The target was a PapC-like C-terminal domain-containing protein from the Pseudomonas syringae group.

Target sequence: MVRFKAIVGRRVQFELVRADGSKVPLGASVEDEQGRALAVVDPGSQALVLSEQDVGSLRVRWSDQSCQAAFSLPPRDPARAYERIRVTCQ

Starting minibinder sequence: SDEDEDEDEAKKLFIFVLEDGKSPHIIKTLKISLKKAIKKLKKLANGDIHIYDEDGYPIDENLVLNKNYNVLIETKLKDGRTLFAYTSDDENQ

Backbone model:
Amino acid sequence: MVRFKAIVGRRVQFELVRADGSKVPLGASVEDEQGRALAVVDPGSQALVLSEQDVGSLRVRWSDQSCQAAFSLPPRDPARAYERIRVTCQ
Amino acid sequence: SDEDEDEDEAKKLFIFVLEDGKSPHIIKTLKISLKKAIKKLKKLANGDIHIYDEDGYPIDENLVLNKNYNVLIETKLKDGRTLFAYTSDDENQ
Repeated sequence: MVRFKAIVGRRVQFELVRADGSKVPLGASVEDEQGRALAVVDPGSQALVLSEQDVGSLRVRWSDQSCQAAFSLPPRDPARAYERIRVTCQ
Repeated sequence: SDEDEDEDEAKKLFIFVLEDGKSPHIIKTLKISLKKAIKKLKKLANGDIHIYDEDGYPIDENLVLNKNYNVLIETKLKDGRTLFAYTSDDENQ
């Protein structure tokens, strides 16, 4: 079938929690492994990302600090428009 | 009065994210009711808006308003960009 209409990615709302349980600051930049900007962290320590990978990591940066968050998305459910994933950013 | 649910109840922090090219960014945060958020998005939309519950499933507008769900709303703008609005807990604390 010619239905190769590219799946650009999967929408994921990441909830970011630092190892000490604190939030990532509002305005932090969320990047992929190549340093490309994917999203900005909201006041609830969340970021809406269009992920091109099912397994990967995010680099989150603010001021002179950063943390990384590994993620693994669940199997795709075509009835769902986005995933909600809580990850530790360390 | 009783029909003005969005006036003084269930106000939520809405995060508005504009998907511009490949660099989505927060353009606005507002503490407003679900009803007001949907009304704002309908004014900006080029066509229908799409409402999803916190599990990612499509949900009817009336059900959302009756149950005060946390939602993500996808809106295609007239210039072709996509605007997302989603609920967030106010400060989470």

All structures and outcomes described here were predicted by computation, and none was measured experimentally.

The first candidate carried Y86L, and its predicted affinity was lower than that of the starting design. In the binder's fifth strand, Tyr86 had packed against the target's Gln13, Asp42 and Leu48 and hydrogen-bonded to Asp42. Leucine retained only the Leu48 contact, probably because it lacks both the reach of the ring and its hydroxyl.

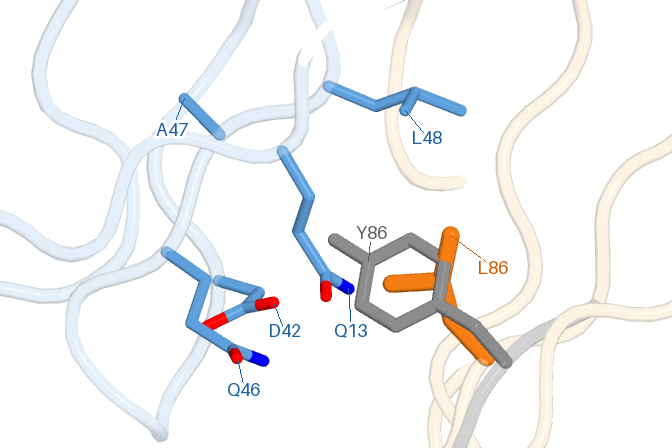
Y86L beside target Gln13, Asp42 and Leu48, with the old side chain gray, the new one orange and target residues blue. These views use one predicted model apiece and draw its polar contacts as dashes; the text goes by what most predictions agree on, which may be fewer bonds.

Combining I26N, G56E and Y86L gave a far lower predicted affinity. Ile26, in the binder's second strand, had rested against target Val40 and Asp42, while the binder's loop residue Gly56 had formed a backbone hydrogen bond with target Ala81. No reliable pose emerged, so any harm added to that of Y86L could not be assigned to either of the other mutations.

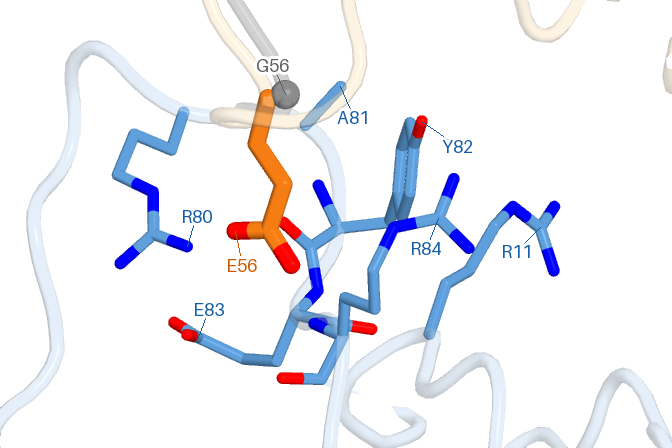
G56E, overlaid on the earlier pose, near target Arg80, Ala81 and Tyr82.

With E19K, I26E and N92E, predicted affinity was again far lower, and the binder could not be placed with certainty. Its first-strand Glu19 had formed a salt bridge with target Arg11, which lysine might repel. A glutamate at position 26 would have faced the target's nonpolar Val40 and acidic Asp42. Binder Asn92 had been only marginally involved.

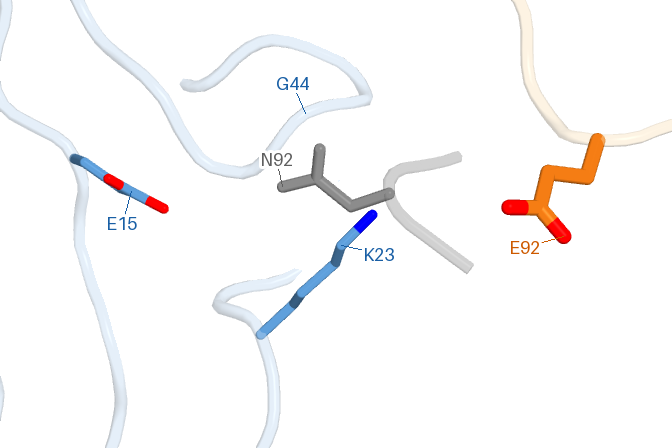
N92E, overlaid on the earlier pose, near target Glu15, Lys23 and Gly44.

K22Q and N92S left predicted affinity essentially unchanged. The binder's original loop residues had only grazed the target, Lys22 at Ala37 and Asn92 at Lys23 and Gly44, and neither replacement made a lasting contact. The starting design remained the current lead.

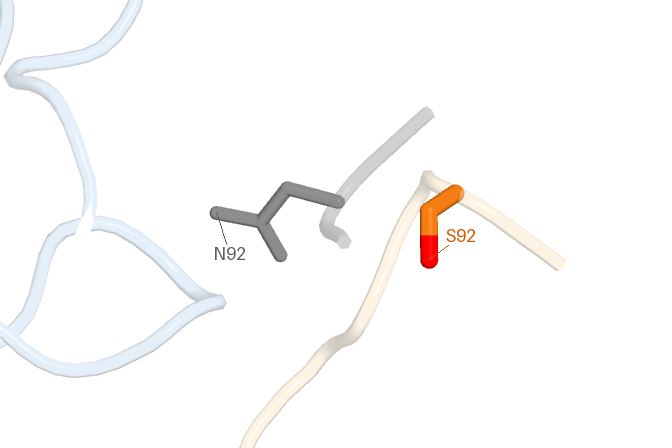
N92S, with the old binder overlaid on the new pose and no target residue close enough to draw.

The candidate bearing I15V and S23V had a higher predicted affinity and became the current lead. In the binder's first strand, Val15 kept isoleucine's contact with target Asp42 but not with Pro43. In the second, Ser23 had merely brushed target Ala37, whereas Val23 packed against target Leu38, taking over from binder Pro24. This nonpolar pairing plausibly helped, although neither mutation was tested alone.

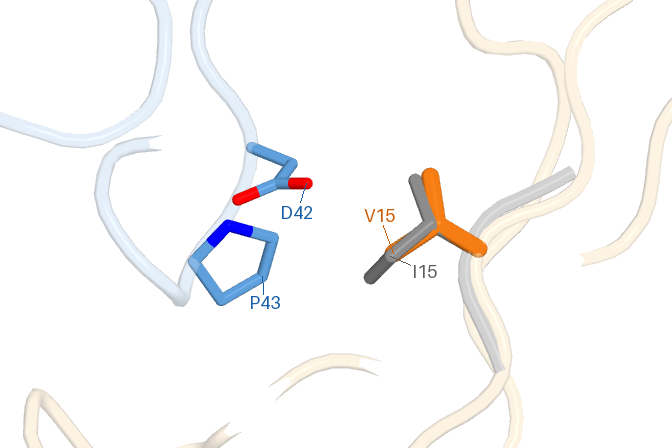
I15V beside target Asp42 and Pro43.

E54D, L72K and Q93W together yielded a lower predicted affinity. Binder Asp54 gained a salt bridge with target Arg84, which glutamate had scarcely reached, and position 93 stayed off the interface. In the binder's fourth strand, Leu72 had packed against target Leu48 and Tyr82; lysine kept Tyr82 but exchanged Leu48 for a hydrogen bond to Gln13. Binder Tyr86 also lost Leu48, suggesting that the new polar interactions did not repay the lost hydrophobic packing.

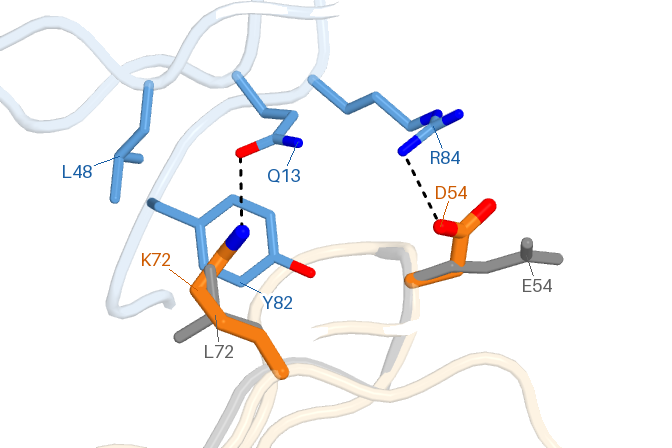
L72K and E54D with target Gln13, Leu48, Tyr82 and Arg84.

The candidate with I26S, E54K and G56L had a far lower predicted affinity and no dependable pose. Serine shortened the binder side chain that had met target Asp42, lysine put a positive charge near target Arg84, and leucine added bulk where the loop's backbone had bonded to target Ala81. Any of these could have contributed.

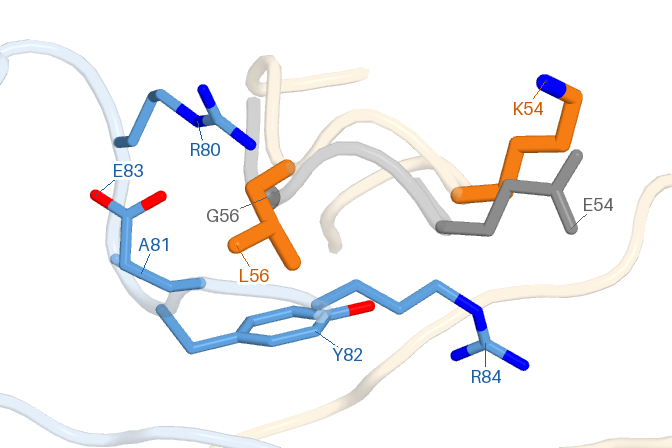
G56L and E54K, overlaid on the earlier pose, near target Ala81, Tyr82 and Arg84.

P24L alone produced a higher predicted affinity and was carried into the current lead. Pro24, in the binder's second strand, had made only glancing contact with target Leu38, Ala39 and Leu48. Leu24 formed a backbone hydrogen bond with Leu38 and packed against Leu48 and Val49. Proline has no amide hydrogen to donate, so the mutation probably improved strand pairing as well as hydrophobic packing. Binder Lys22 also gained a salt bridge with target Glu52, although binder Val23 slipped off Leu38.

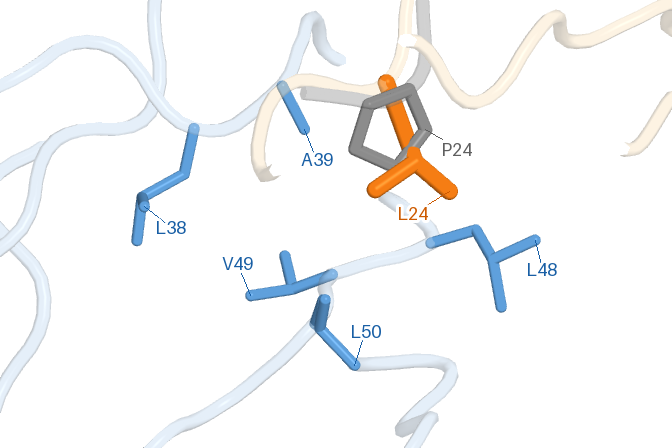
P24L among target Leu38, Ala39, Leu48, Val49 and Leu50.

When E19T, L24E and D90E were introduced, predicted affinity was lower. Binder Thr19 gave up the salt bridge to target Arg11, and Glu24 formed one instead. Glu24 kept the backbone bond and packed against target Ala39 and Leu48 but lost Val49, and its charge may have suited this nonpolar patch poorly. Binder position 90 remained peripheral, while the bridge from Lys22 to target Glu52 disappeared.

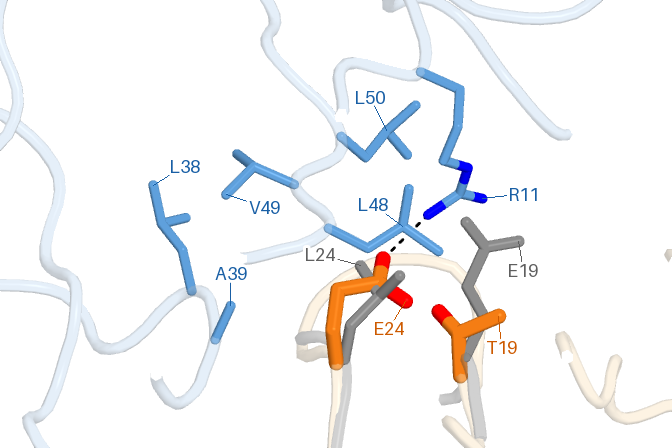
L24E and E19T with target Arg11, Leu38, Leu48 and Val49.

A candidate combining E19A, K22P and I26L showed higher predicted affinity and replaced the current lead. Binder positions 19 and 22 surrendered their salt bridges to target Arg11 and Glu52, and Leu26 kept target Val40 while releasing Asp42. In exchange, binder Ala19, Thr82 and Phe84 all packed against target Ile7, and binder Val23 regained Leu38. The new packing may have outweighed the bridges, which often contribute little when exposed to water, but no single mutation could be credited.

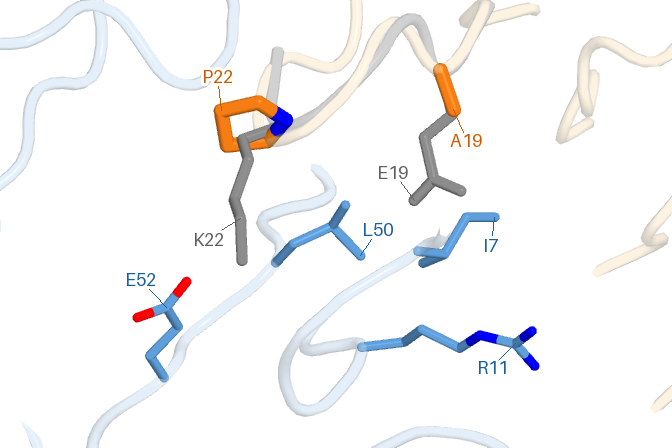
K22P and E19A with target Ile7, Arg11, Leu50 and Glu52.

After D53Q and N70L, predicted affinity stayed about level, and the pair was not retained. In the binder's loops, Gln53 preserved the backbone hydrogen bond to target Tyr82, and Leu70 lay against target Arg84 as asparagine had. Neither interaction appeared to need the original side chain.

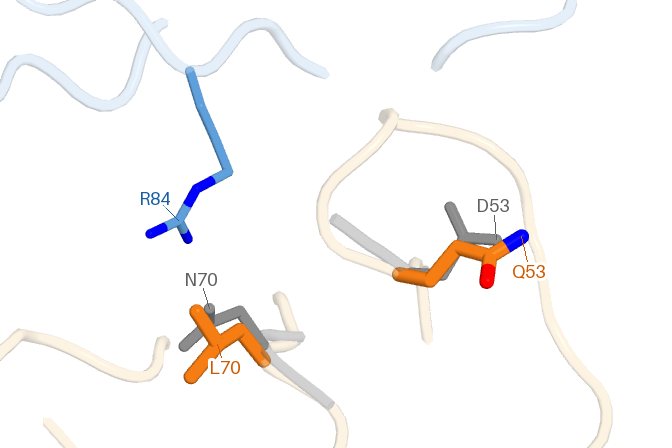
N70L and D53Q with target Arg84.

For D53L, G56F and R81Q, predicted affinity was far lower, and no trustworthy pose was obtained. Binder Asp53 and Gly56 had bonded through the backbone to target Tyr82 and Ala81, whereas the binder's fifth-strand Arg81 had no stable target contact. Phenylalanine may have crowded the loop or disfavored a conformation open to glycine, though its effect was not isolated.

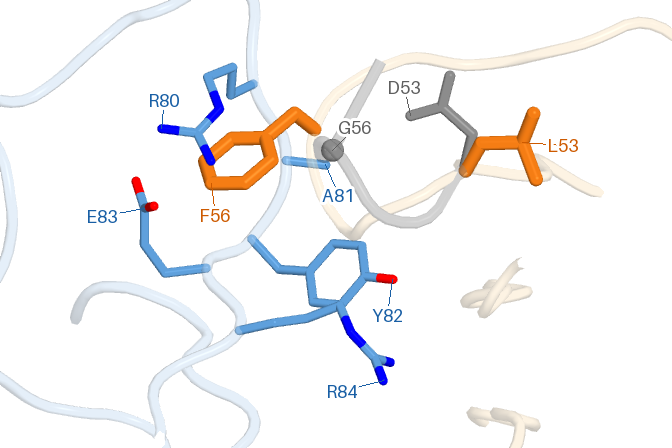
G56F and D53L, overlaid on the earlier pose, near target Arg80, Ala81 and Tyr82.

R81H by itself also led to a far lower predicted affinity, with no credible pose. Since binder Arg81 had not engaged the target consistently, the contacts did not explain this result. The arginine may have supported the binder's own fold, and its loss could also have accounted for the preceding outcome.

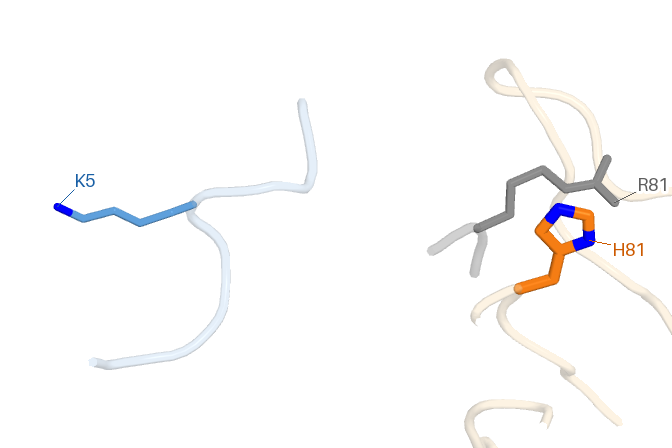
R81H near target Lys5.

The mutations D55E, D89S and Q93L made no appreciable difference to predicted affinity and were left out. Binder Glu55 maintained the backbone hydrogen bond to target Arg80. Near the binder's C-terminus, formerly faint contacts became a backbone bond from Ser89 to target Gly44 and packing of Leu93 against target Pro43. Such contacts may count for little on a potentially mobile tail.

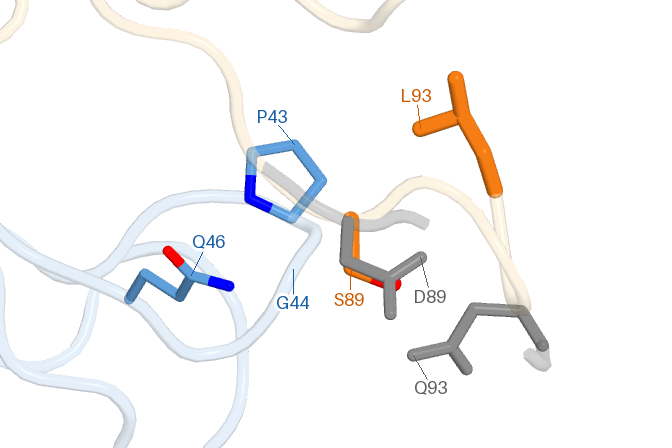
Q93L and D89S, with the old binder overlaid on the new pose, near target Pro43, Gly44 and Gln46.

Once L24G, L26R and Y86F were in place, predicted affinity was far lower. Binder Gly24 kept the backbone bond to target Leu38 but lost leucine's packing against Leu48, Val49 and Leu50, and binder Arg26 no longer held target Val40. Binder Phe86 stayed against target Gln13 and Leu48 but, lacking a hydroxyl, lost the hydrogen bond to Asp42. Packing on target Ile7 vanished as well. Backbone pairing apparently could not compensate for these combined losses.

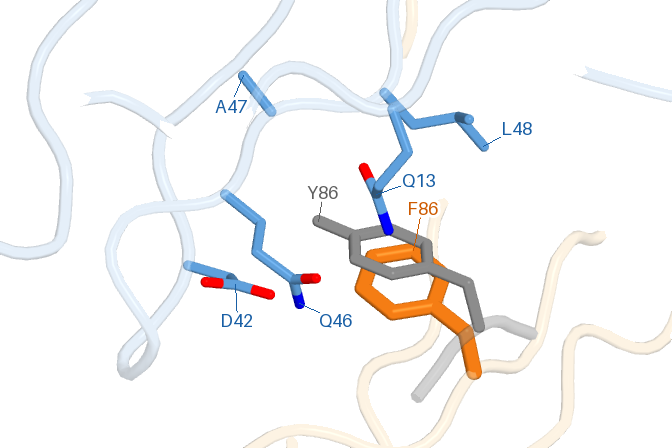
Y86F beside target Gln13, Asp42, Ala47 and Leu48.

V23I with L24K likewise resulted in a far lower predicted affinity. Binder Ile23 only skimmed target Leu38, against which valine had packed. Binder Lys24 preserved the backbone bond and lay against target Ala39 and Leu48 but lost Val49 and Leu50, and contacts with target Ile7 also receded. As with glutamate, a charged side chain seemed a poor substitute for Leu24, although V23I may have shared responsibility.

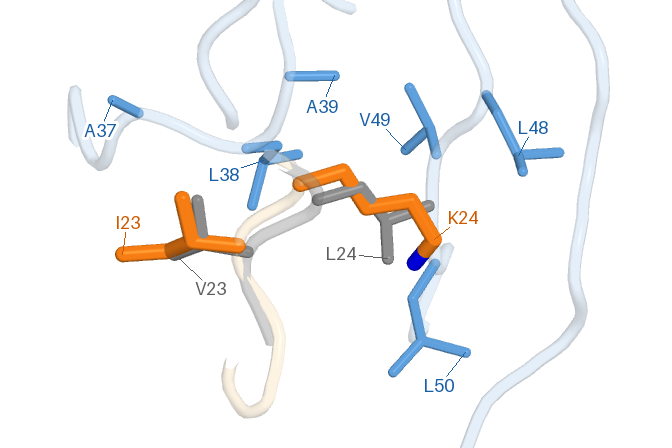
L24K and V23I with target Leu38, Ala39, Leu48, Val49 and Leu50.

The best design overall carried I15V, E19A, K22P, S23V, P24L and I26L. Its predicted affinity was far higher than that of the starting design, and its interface was modelled with confidence.

Final sequence: SDEDEDEDEAKKLFVFVLADGPVLHLIKTLKISLKKAIKKLKKLANGDIHIYDEDGYPIDENLVLNKNYNVLIETKLKDGRTLFAYTSDDENQ

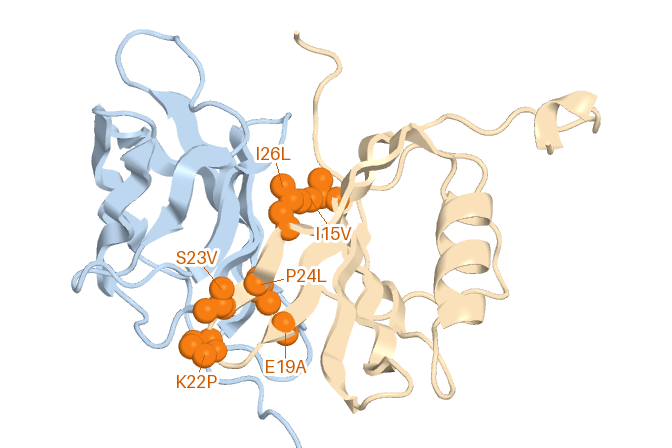
The final complex, with the target pale blue, the binder pale orange and side chains that differ from the start as orange spheres.

Overall, the predictions favored a binder whose second strand paired with target Leu38 and covered the surrounding hydrophobic surface. Leucine at binder position 24 supplied both the backbone bond and packing on target Leu48, Val49 and Leu50, flanked by nonpolar Val23 and Leu26 against target Leu38 and Val40. Tyrosine was preferred at binder position 86, where it joined ring packing to a hydrogen bond with target Asp42. The best design also placed Ala19 and Phe84 against target Ile7, and Leu72 against target Tyr82, while its loop residues Asp53, Asp55 and Gly56 formed backbone hydrogen bonds with target Tyr82, Arg80 and Ala81, respectively.

The predictions argued against proline at binder position 24, leucine at 86 and replacement of binder Arg81, despite its lack of steady contact. Less conclusively, because these mutations came in groups, they disfavored charge or glycine at 24, polar or charged residues at 26, lysine at 72 and any enlargement of Gly56. Extra salt bridges and tail contacts brought no evident gain in predicted affinity.